# Substitutions in a minibinder against a Paenochrobactrum HAD superfamily hydrolase

The target was a HAD superfamily hydrolase (TIGR01509 family) from Paenochrobactrum.

Target sequence: MMHKPELVIFDCDGVLIDSEILSSRTLSEALRRANVDLSPMDVHLHFTGKSERDIRRICEDEYGLTDTDAVFSSWHETLYEAFAVDLMPMDGMPDLVRSLQVKKSVASNSRNERLLLSLGRTVLWESLAPHVYGADSVKNPKPAPDLLLHCAAQHKVKPEASIMIDDSPHGISAAVAAGMMPVGFIDLNDPRPNREIILRKAGAAHIAKGAEELREILRILGCRFDEAEHLHG

Starting binder sequence: SSEQFKKRVLLQLQKALGISKDEEDKKIIRELIKAAEKKEFKKLLKLGEETIANEKKKGKPSPMMLFLGMSSAKNARIKLAE

A model of the two together, with the target as the first chain:
């Protein structure tokens, strides 16, 4: 049973911003230059949702990468160029976030620098700053609860009054571990199979396919949204 | 508006200050913050443009500093045109 929600926490990549294809493509290119032959789809399947710390470790341990700092530095250059040119918010999310009448936060396994150079470029920044937290804000990234508990603490909200929205099983597992309401988000354009099954197995209590379903789920959970004629400042 | 400027530019700069580990970058970010807080938009524009120019002279420009310079200059131009 859900308490009246006092906080909604959003994942960033694949929920707020349409960044995962850009991230997967640019990382694939950087790894291939270093003789690790992973396609953009391989990268998306294996790495999306993980912290960079964990991705680096996998690249070293499972793929034999030896010049990791240089490869990832090169990747960041091309990634941030791609963000400057091609990054867009997820369809419908700017309106949803702007109109949502509850405390809001971002909890991402991305580093804080990446969040500034991605989310920080978009209109969503105005709705969410300063409560935008990357994996380097805490000791343990998702699926550990640390980041979500950090978000709740910053707003002085209890976990049982908090909703977590994530497209990754890591974020859903973090929400369960934190005692928060886990809402799985599915980008309608995500080519990976079985997203709903994966998120439910991780513990999602609700699944939203795109922003319109997310709005309805948040309303059912007790959130209010602005109606232009009923908005009070 | 003044509130949108604060959320867009000032909060970007403040976030960047907390992220940065480079003391010269922090010094520049603090100057950008000061100009933005005081609504010194001609100064903010000049500092933003200088930040971009100085980064482009480096062998490896900082994406964060380029972004902050461009965002500061763009938003200063908007305020000066009002």
């Amino acid at each position: 049973m859900m308490h009246k929600p006092e906080l909604v926490i959003f994942d960033c990549d694949g929920v707020l911003i349409d960044s995962e294809i850009l991230s997967s493509r640019t990382l694939s290119e950087a790894l291939r230059r270093a003789n690790v032959d992973l396609s953009p789809m391989d990268v998306h399947l294996h790495f999306t949702g993980k912290s960079e710390r964990d991705i680096r470790r996998i690249c070293e341990d499972e793929y034999g990468l030896t010049d990791t700092d240089a490869v990832f530095s090169s990747w960041h250059e091309t990634l941030y160029e791609a963000f400057a040119v091609d990054l867009m918010p997820m369809d419908g999310m700017p309106d949803l976030v702007r109109s949502l009448q509850v405390k809001k936060s971002v909890a991402s396994n991305s580093r804080n620098e990446r969040l500034l150079l991605s989310l920080g470029r978009t209109v969503l920044w105005e709705s969410l700053a300063p409560h935008v937290y990357g994996a380097d804000s805490v000791k343990n990234p998702k699926p550990a609860p640390d980041l979500l508990l950090h978000c709740a603490a910053q707003h002085k909200v209890k976990p049982e009054a908090s909703i977590m929205i994530d497209d990754s099983p890591h974020g859903i597992s973090a929400a369960v571990a934190a005692g928060m309401m886990p809402v799985g988000f599915i980008d309608l354009n995500d080519p990976r199979p079985n997203r709903e099954i994966i998120l439910r197995k991780a513990g999602a209590a609700h699944i939203a396919k795109g922003a319109e379903e997310l709005r309805e789920i948040l309303r059912i959970l007790g959130c209010r949204f602005d109606e232009a004629e009923h908005l009070h400042g | 508006s003044s509130e949108q400027f604060k959320k867009r530019v000032l909060l970007q700069l403040q976030k960047a200050l907390g992220i940065s580990k480079d003391e010269e970058d922090k010094k520049i970010i603090r100057e950008l913050i000061k100009a933005a807080e005081k609504k010194e938009f001609k100064k903010l524009l000049k500092l933003g443009e200088e930040t971009i120019a100085n980064e482009k002279k480096k062998g490896k420009p900082s994406p964060m500093m380029l972004f902050l310079g461009m965002s500061s200059a763009k938003n200063a131009r908007i305020k000066l045109a009002e």

All structures and effects below were computed, not measured, and real binding may differ.

## 1. Phenylalanine 67 to threonine

In the starting design, the first template, Phe67 of binder helix 4 lay against target Leu116, Leu117 and Arg121. Replacing it with threonine was predicted to be strongly deleterious. The variant could not be placed reliably on the target, probably because a short, polar side chain cannot cover the two leucines as the ring did.

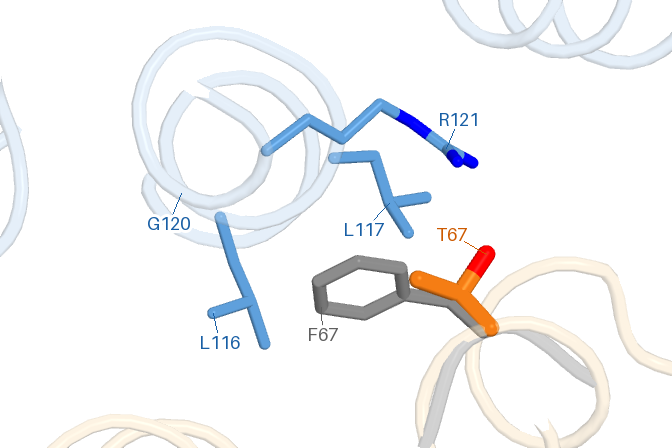
Phenylalanine 67 (gray) to threonine (orange), overlaid on the template's pose, with target Leu116, Leu117, Gly120 and Arg121 (blue). Dashes in these pictures mark polar contacts in a single prediction; a bond that most other predictions lack is treated as absent in the text.

## 2. Alanine 16 to isoleucine

Ala16, in binder helix 1, only grazed target Leu116. Isoleucine here was predicted to be highly deleterious and left the binding mode uncertain. A branched side chain may be too bulky for the space beside Leu116.

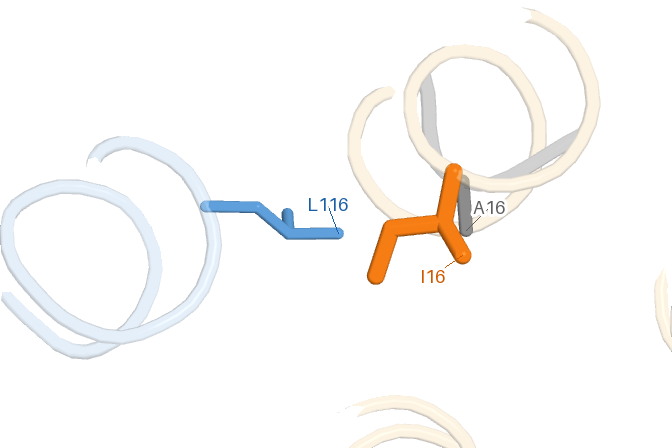
Alanine 16 to isoleucine, overlaid on the template's pose, with target Leu116.

## 3. Alanine 35 to leucine

Ala35, in binder helix 2, had no persistent target contact. Leucine was predicted to be beneficial, and this variant became the template.

Leu35 also stayed clear of the target, but helix 1 changed its contacts. Binder Arg8 gained packing against target Thr122 and Val123. Binder Lys7 exchanged its backbone hydrogen bond with target Trp125 and its packing against Glu126 for a hydrogen bond to the Glu126 backbone, while binder Leu11 left target Pro130. The larger side chain may have repositioned helix 1 through packing within the binder.

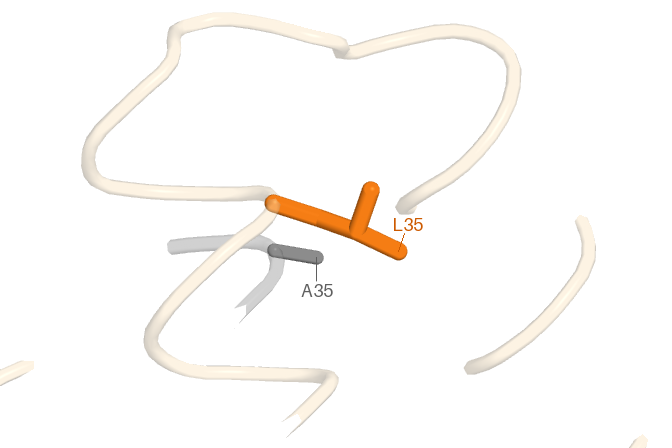
Alanine 35 to leucine, with no target residue near enough to draw.

## 4. Leucine 32 to histidine

Leu32, also in binder helix 2, lay away from the interface. The change to histidine was predicted to be strongly deleterious. His32 made no steady target contact, yet the newly acquired contacts of binder Lys7 and Arg8 disappeared, and Leu11 returned to target Pro130. A polar ring may have disturbed the hydrophobic packing that supports helix 1.

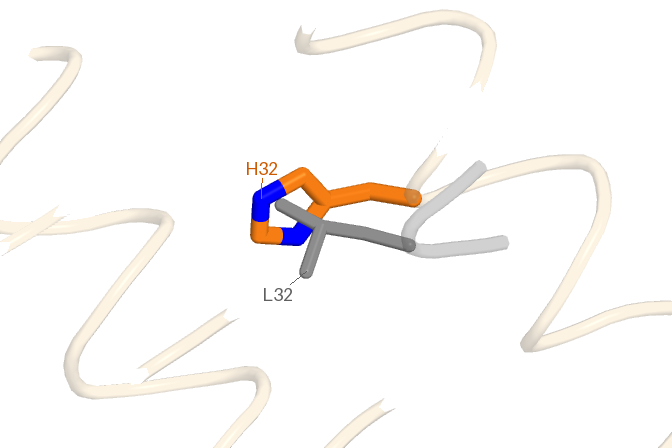
Leucine 32 to histidine, with no target residue in range.

## 5. Proline 63 to methionine

Pro63, in binder helix 4, rested on target Tyr80. Methionine was predicted to be deleterious, and the template was retained.

Met63 reached both Tyr80 and Glu81 of the target. Binder Lys60 gained a salt bridge with target Glu77, and binder Leu11 regained target Pro130. However, binder Lys7 lost its hydrogen bond to target Glu126, and Arg8 lost target Thr122 and Val123. The long side chain perhaps shifted the binder at the expense of these helix 1 contacts.

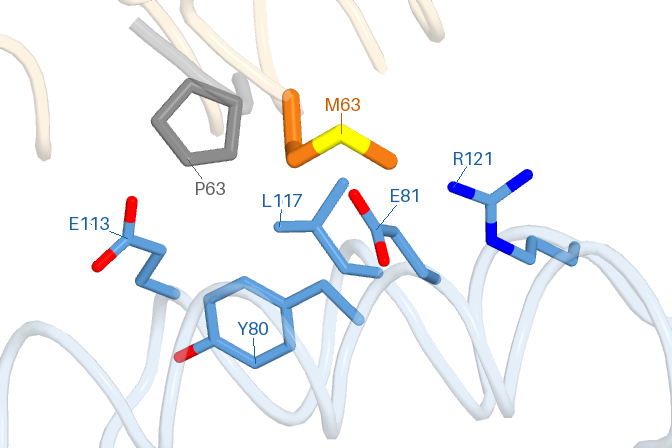
Proline 63 to methionine, with target Tyr80, Glu81, Glu113, Leu117 and Arg121.

## 6. Lysine 7 to proline

Binder Lys7 formed a hydrogen bond with the backbone of target Glu126. Its substitution by proline was predicted to be deleterious. Pro7 had no lasting target contact. Proline cannot donate a hydrogen bond, and it may also have distorted helix 1 next to Arg8.

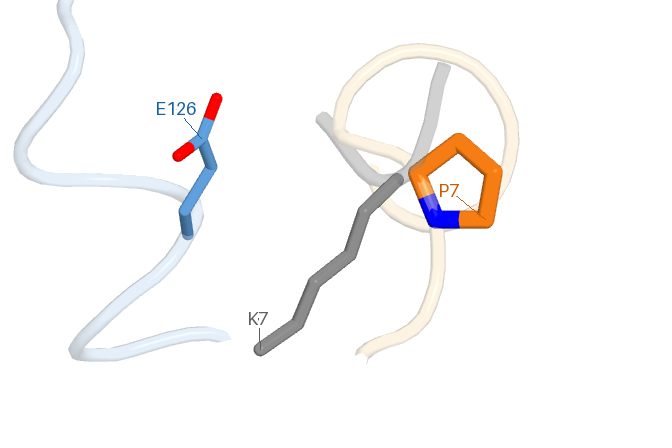
Lysine 7 to proline, with target Glu126.

## 7. Phenylalanine 67 to leucine

Binder Phe67, still covering target Leu116, Leu117 and Arg121, was changed to leucine. The predicted effect was severely deleterious, and no dependable arrangement of the complex emerged. Taken with the threonine variant, this suggested that hydrophobicity alone was insufficient and that the ring's size or flat shape mattered.

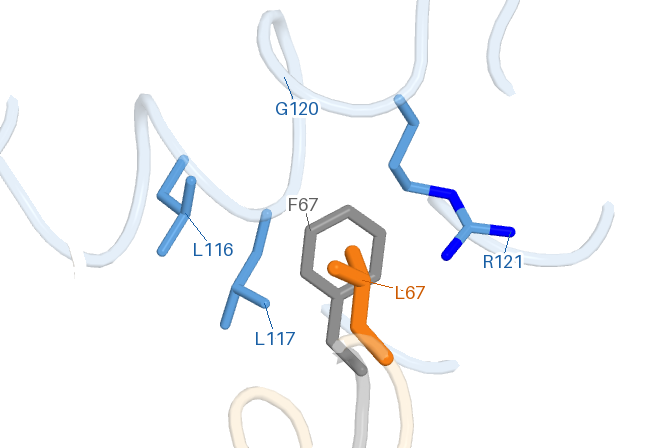
Phenylalanine 67 to leucine, with target Leu116, Leu117, Gly120 and Arg121.

## 8. Glutamine 4 to leucine and alanine 16 to arginine

In binder helix 1, Gln4 brushed target Glu126 and Ala16 brushed target Leu116. Together, the substitutions were predicted to be strongly deleterious, leaving the binder's position unresolved. Their effects could not be separated, although crowding by Arg16 would agree with the isoleucine result.

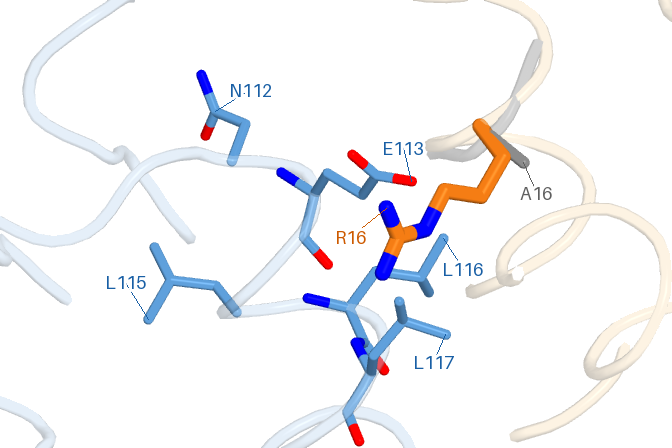
Alanine 16 to arginine, overlaid on the template's pose, with target Asn112, Glu113, Leu115, Leu116 and Leu117.

## 9. Leucine 11 to isoleucine and phenylalanine 67 to isoleucine

Binder Leu11 touched target Ala129, while Phe67 spanned target Leu116, Leu117 and Arg121. This pair was predicted to be highly deleterious and gave no trustworthy binding mode. Given the earlier variants at position 67, loss of the ring could explain the result, so the effect of Ile11 remained unknown.

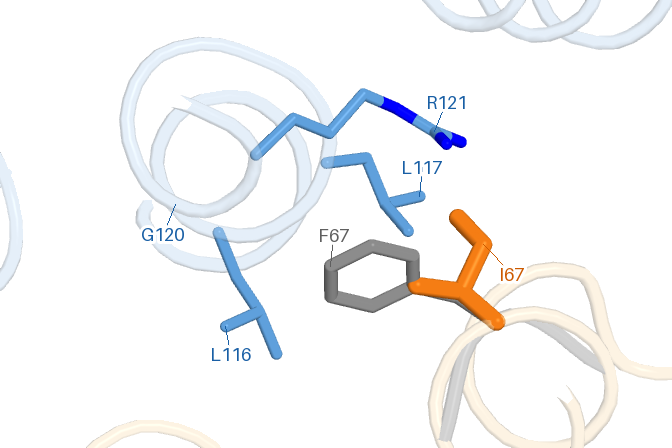
Phenylalanine 67 to isoleucine, overlaid on the template's pose, with target Leu116, Leu117, Gly120 and Arg121.

## 10. Leucine 11 to tyrosine and methionine 64 to tyrosine

Binder Leu11 met target Ala129, and Met64, in helix 4, met target Leu116. Introducing both tyrosines was predicted to be strongly deleterious. The complex could not be modelled with confidence. Either rigid ring may have been too large for a space that suited an aliphatic side chain.

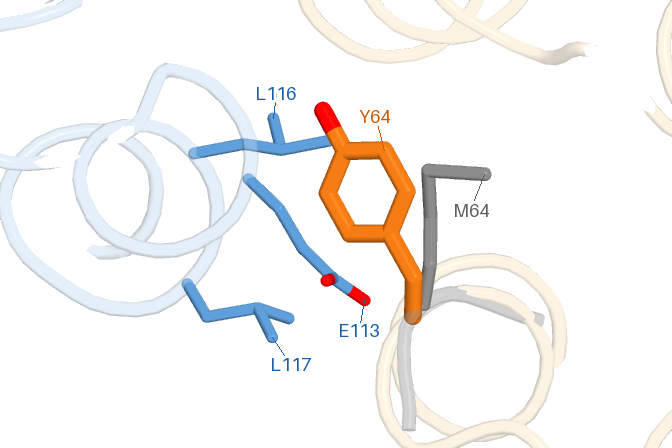
Methionine 64 to tyrosine, overlaid on the template's pose, with target Glu113, Leu116 and Leu117.

## 11. Lysine 15 to tyrosine and methionine 70 to lysine

Lys15, in binder helix 1, lay against target Asn112, Leu116 and Trp125 and formed hydrogen bonds with Asn112 and the Val132 backbone. Met70, in helix 4, had no regular target contact. The combination was predicted to be beneficial and was carried forward as the template.

Tyr15 preserved all of the lysine's contacts and added packing against Val132, while Lys70 remained off the interface. Tyrosine plausibly suited this mixed site by pairing a broad nonpolar face with a hydrogen-bonding hydroxyl, but neither substitution was tested alone.

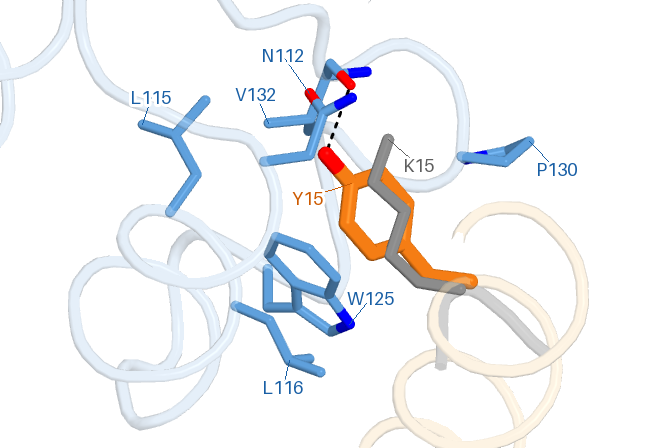
Lysine 15 to tyrosine, with target Asn112, Leu115, Leu116, Trp125, Pro130 and Val132.

## 12. Glutamate 3 to aspartate

Glu3, near the binder's N terminus, did not consistently touch the target. Aspartate was predicted to be neutral and was not adopted. It kept the negative charge and likewise formed no steady contact.

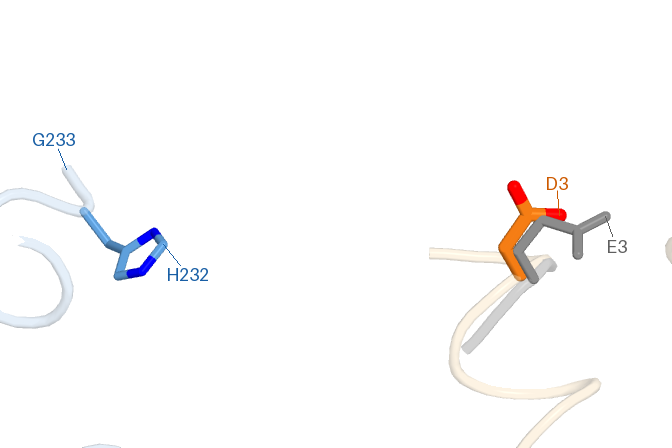
Glutamate 3 to aspartate, with target His232 and Gly233.

## 13. Tyrosine 15 to methionine and glycine 59 to proline

Binder Tyr15 engaged target Asn112, Leu116, Trp125 and Val132, whereas Gly59 sat in a binder loop without steady target contact. The double substitution was predicted to be deleterious.

Met15 still touched Asn112, Leu116 and Trp125 but lost both hydrogen bonds and the Val132 packing. Binder Arg8 also lost packing against target Thr122, Val123 and Trp125, although binder Lys7, Leu11 and Ile19 gained contacts with target Trp125, Pro130 and Glu113, respectively. The missing polar tip, which both lysine and tyrosine had supplied, was a likely cause, but Pro59 may also have strained the loop.

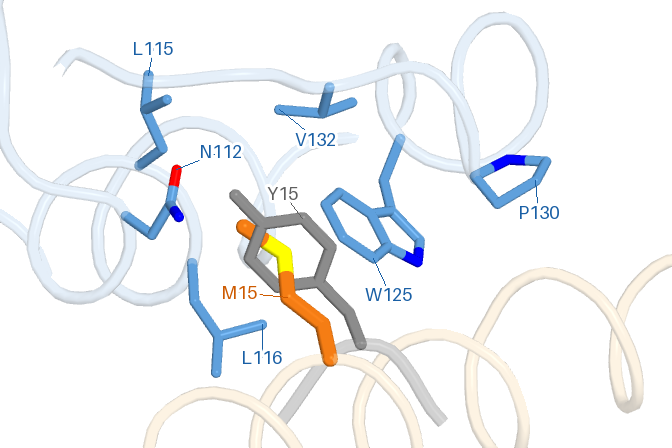
Tyrosine 15 to methionine, with target Asn112, Leu115, Leu116, Trp125, Pro130 and Val132.

## 14. Alanine 36 to leucine and glycine 59 to lysine

Neither Ala36 in binder helix 2 nor Gly59 in the loop was part of the interface. The pair was predicted to be neutral, so the template stood. Neither new side chain engaged the target, and the loop apparently did not require glycine.

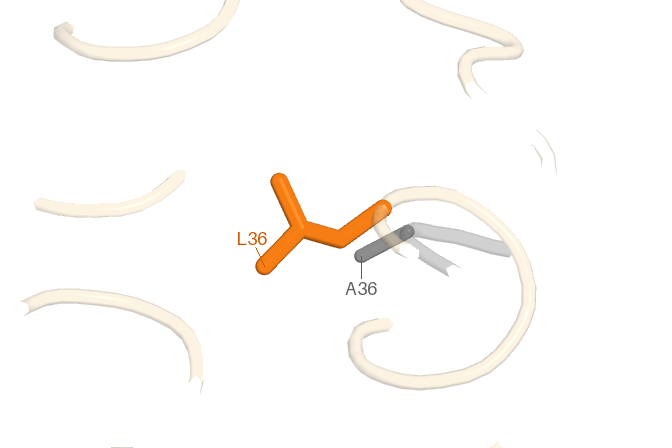
Alanine 36 to leucine, with no target residue close enough to show.

## 15. Proline 63 to valine

Binder Pro63, in contact with target Tyr80, was replaced by valine. The predicted effect was neutral, and proline was kept. Val63 touched target Tyr80 and Leu117, and binder Ile19 gained target Glu113, without a net advantage. Valine's compactness may explain why it was tolerated when methionine was not.

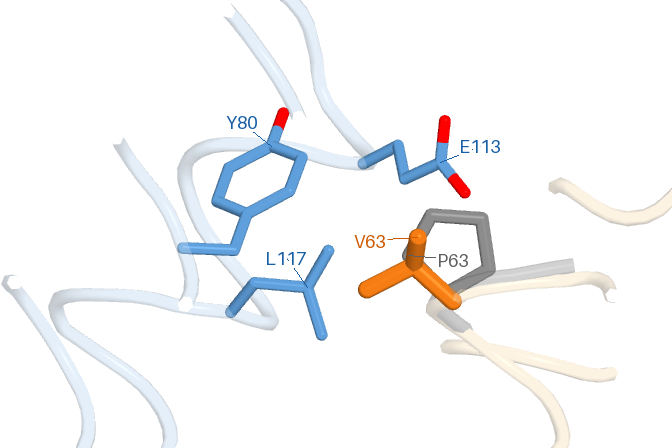
Proline 63 to valine, with target Tyr80, Glu113 and Leu117.

## 16. Lysine 70 to glutamine

Binder Lys70 had no stable partner on the target. Glutamine was predicted to be neutral and was not retained. It too remained off the interface, suggesting that the benefit in variant 11 did not depend on a positive charge here.

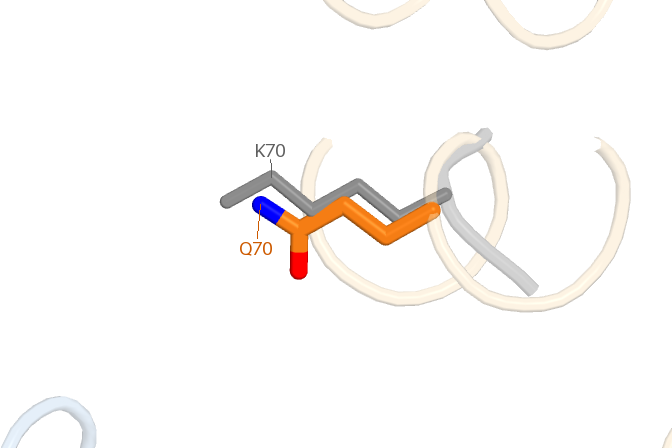
Lysine 70 to glutamine, with no target residue nearby to draw.

## 17. Glutamate 3 to arginine

Binder Glu3, which lacked persistent target contacts, was changed to arginine. This charge reversal was predicted to be neutral, leaving the template unchanged. Arg3 found no steady partner either, so charge at this position appeared unimportant.

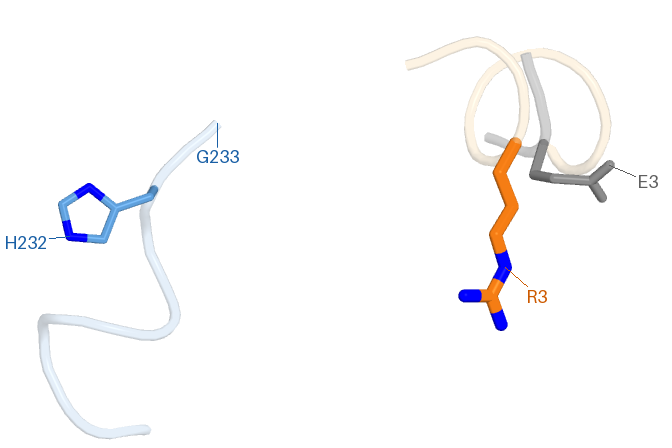
Glutamate 3 to arginine, with target His232 and Gly233.

## Final design and interface preferences

Variant 11 was the best design, combining alanine 35 to leucine, lysine 15 to tyrosine and methionine 70 to lysine. It was predicted to be a large improvement on the start, with a confidently modelled interface.

Final binder sequence: SSEQFKKRVLLQLQYALGISKDEEDKKIIRELIKLAEKKEFKKLLKLGEETIANEKKKGKPSPMMLFLGKSSAKNARIKLAE

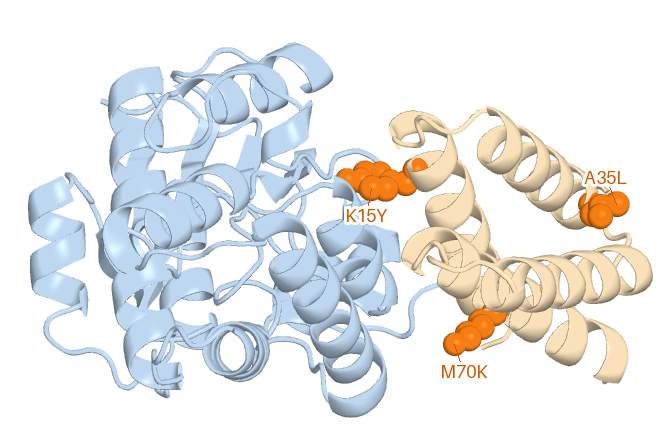
The final complex, with the target pale blue, the binder pale orange and side chains differing from the start as orange spheres.

Binder helices 1 and 4 carried the interface, converging on target Leu116. In helix 1, the predictions favored a position 15 side chain that could both pack and hydrogen bond between target Asn112, Trp125 and Val132, as tyrosine did. Binder Arg8 formed a salt bridge with target Glu126, hydrogen bonded to the Arg121 backbone and lay against Thr122, Val123 and Trp125. Binder Gln12 contacted target Leu116 and Trp125 and hydrogen bonded to the Gly120 backbone, while Leu11 and Ile19 met target Ala129 and Asn112, respectively. Arg8, Gln12 and Ile19 were never varied.

In helix 4, the predictions favored phenylalanine at position 67 over target Leu116, Leu117 and Arg121, and a compact residue at 63 against target Tyr80. Binder Met64 lay beside target Glu113 and Leu116. Away from the interface, leucine was preferred at 32 and 35, while positions 3 and 70 tolerated the polar alternatives tried.

The predictions argued against smaller, nonaromatic residues at 67, bulk at 16, methionine at 63, proline at 7, histidine at 32 and paired tyrosines at 11 and 64.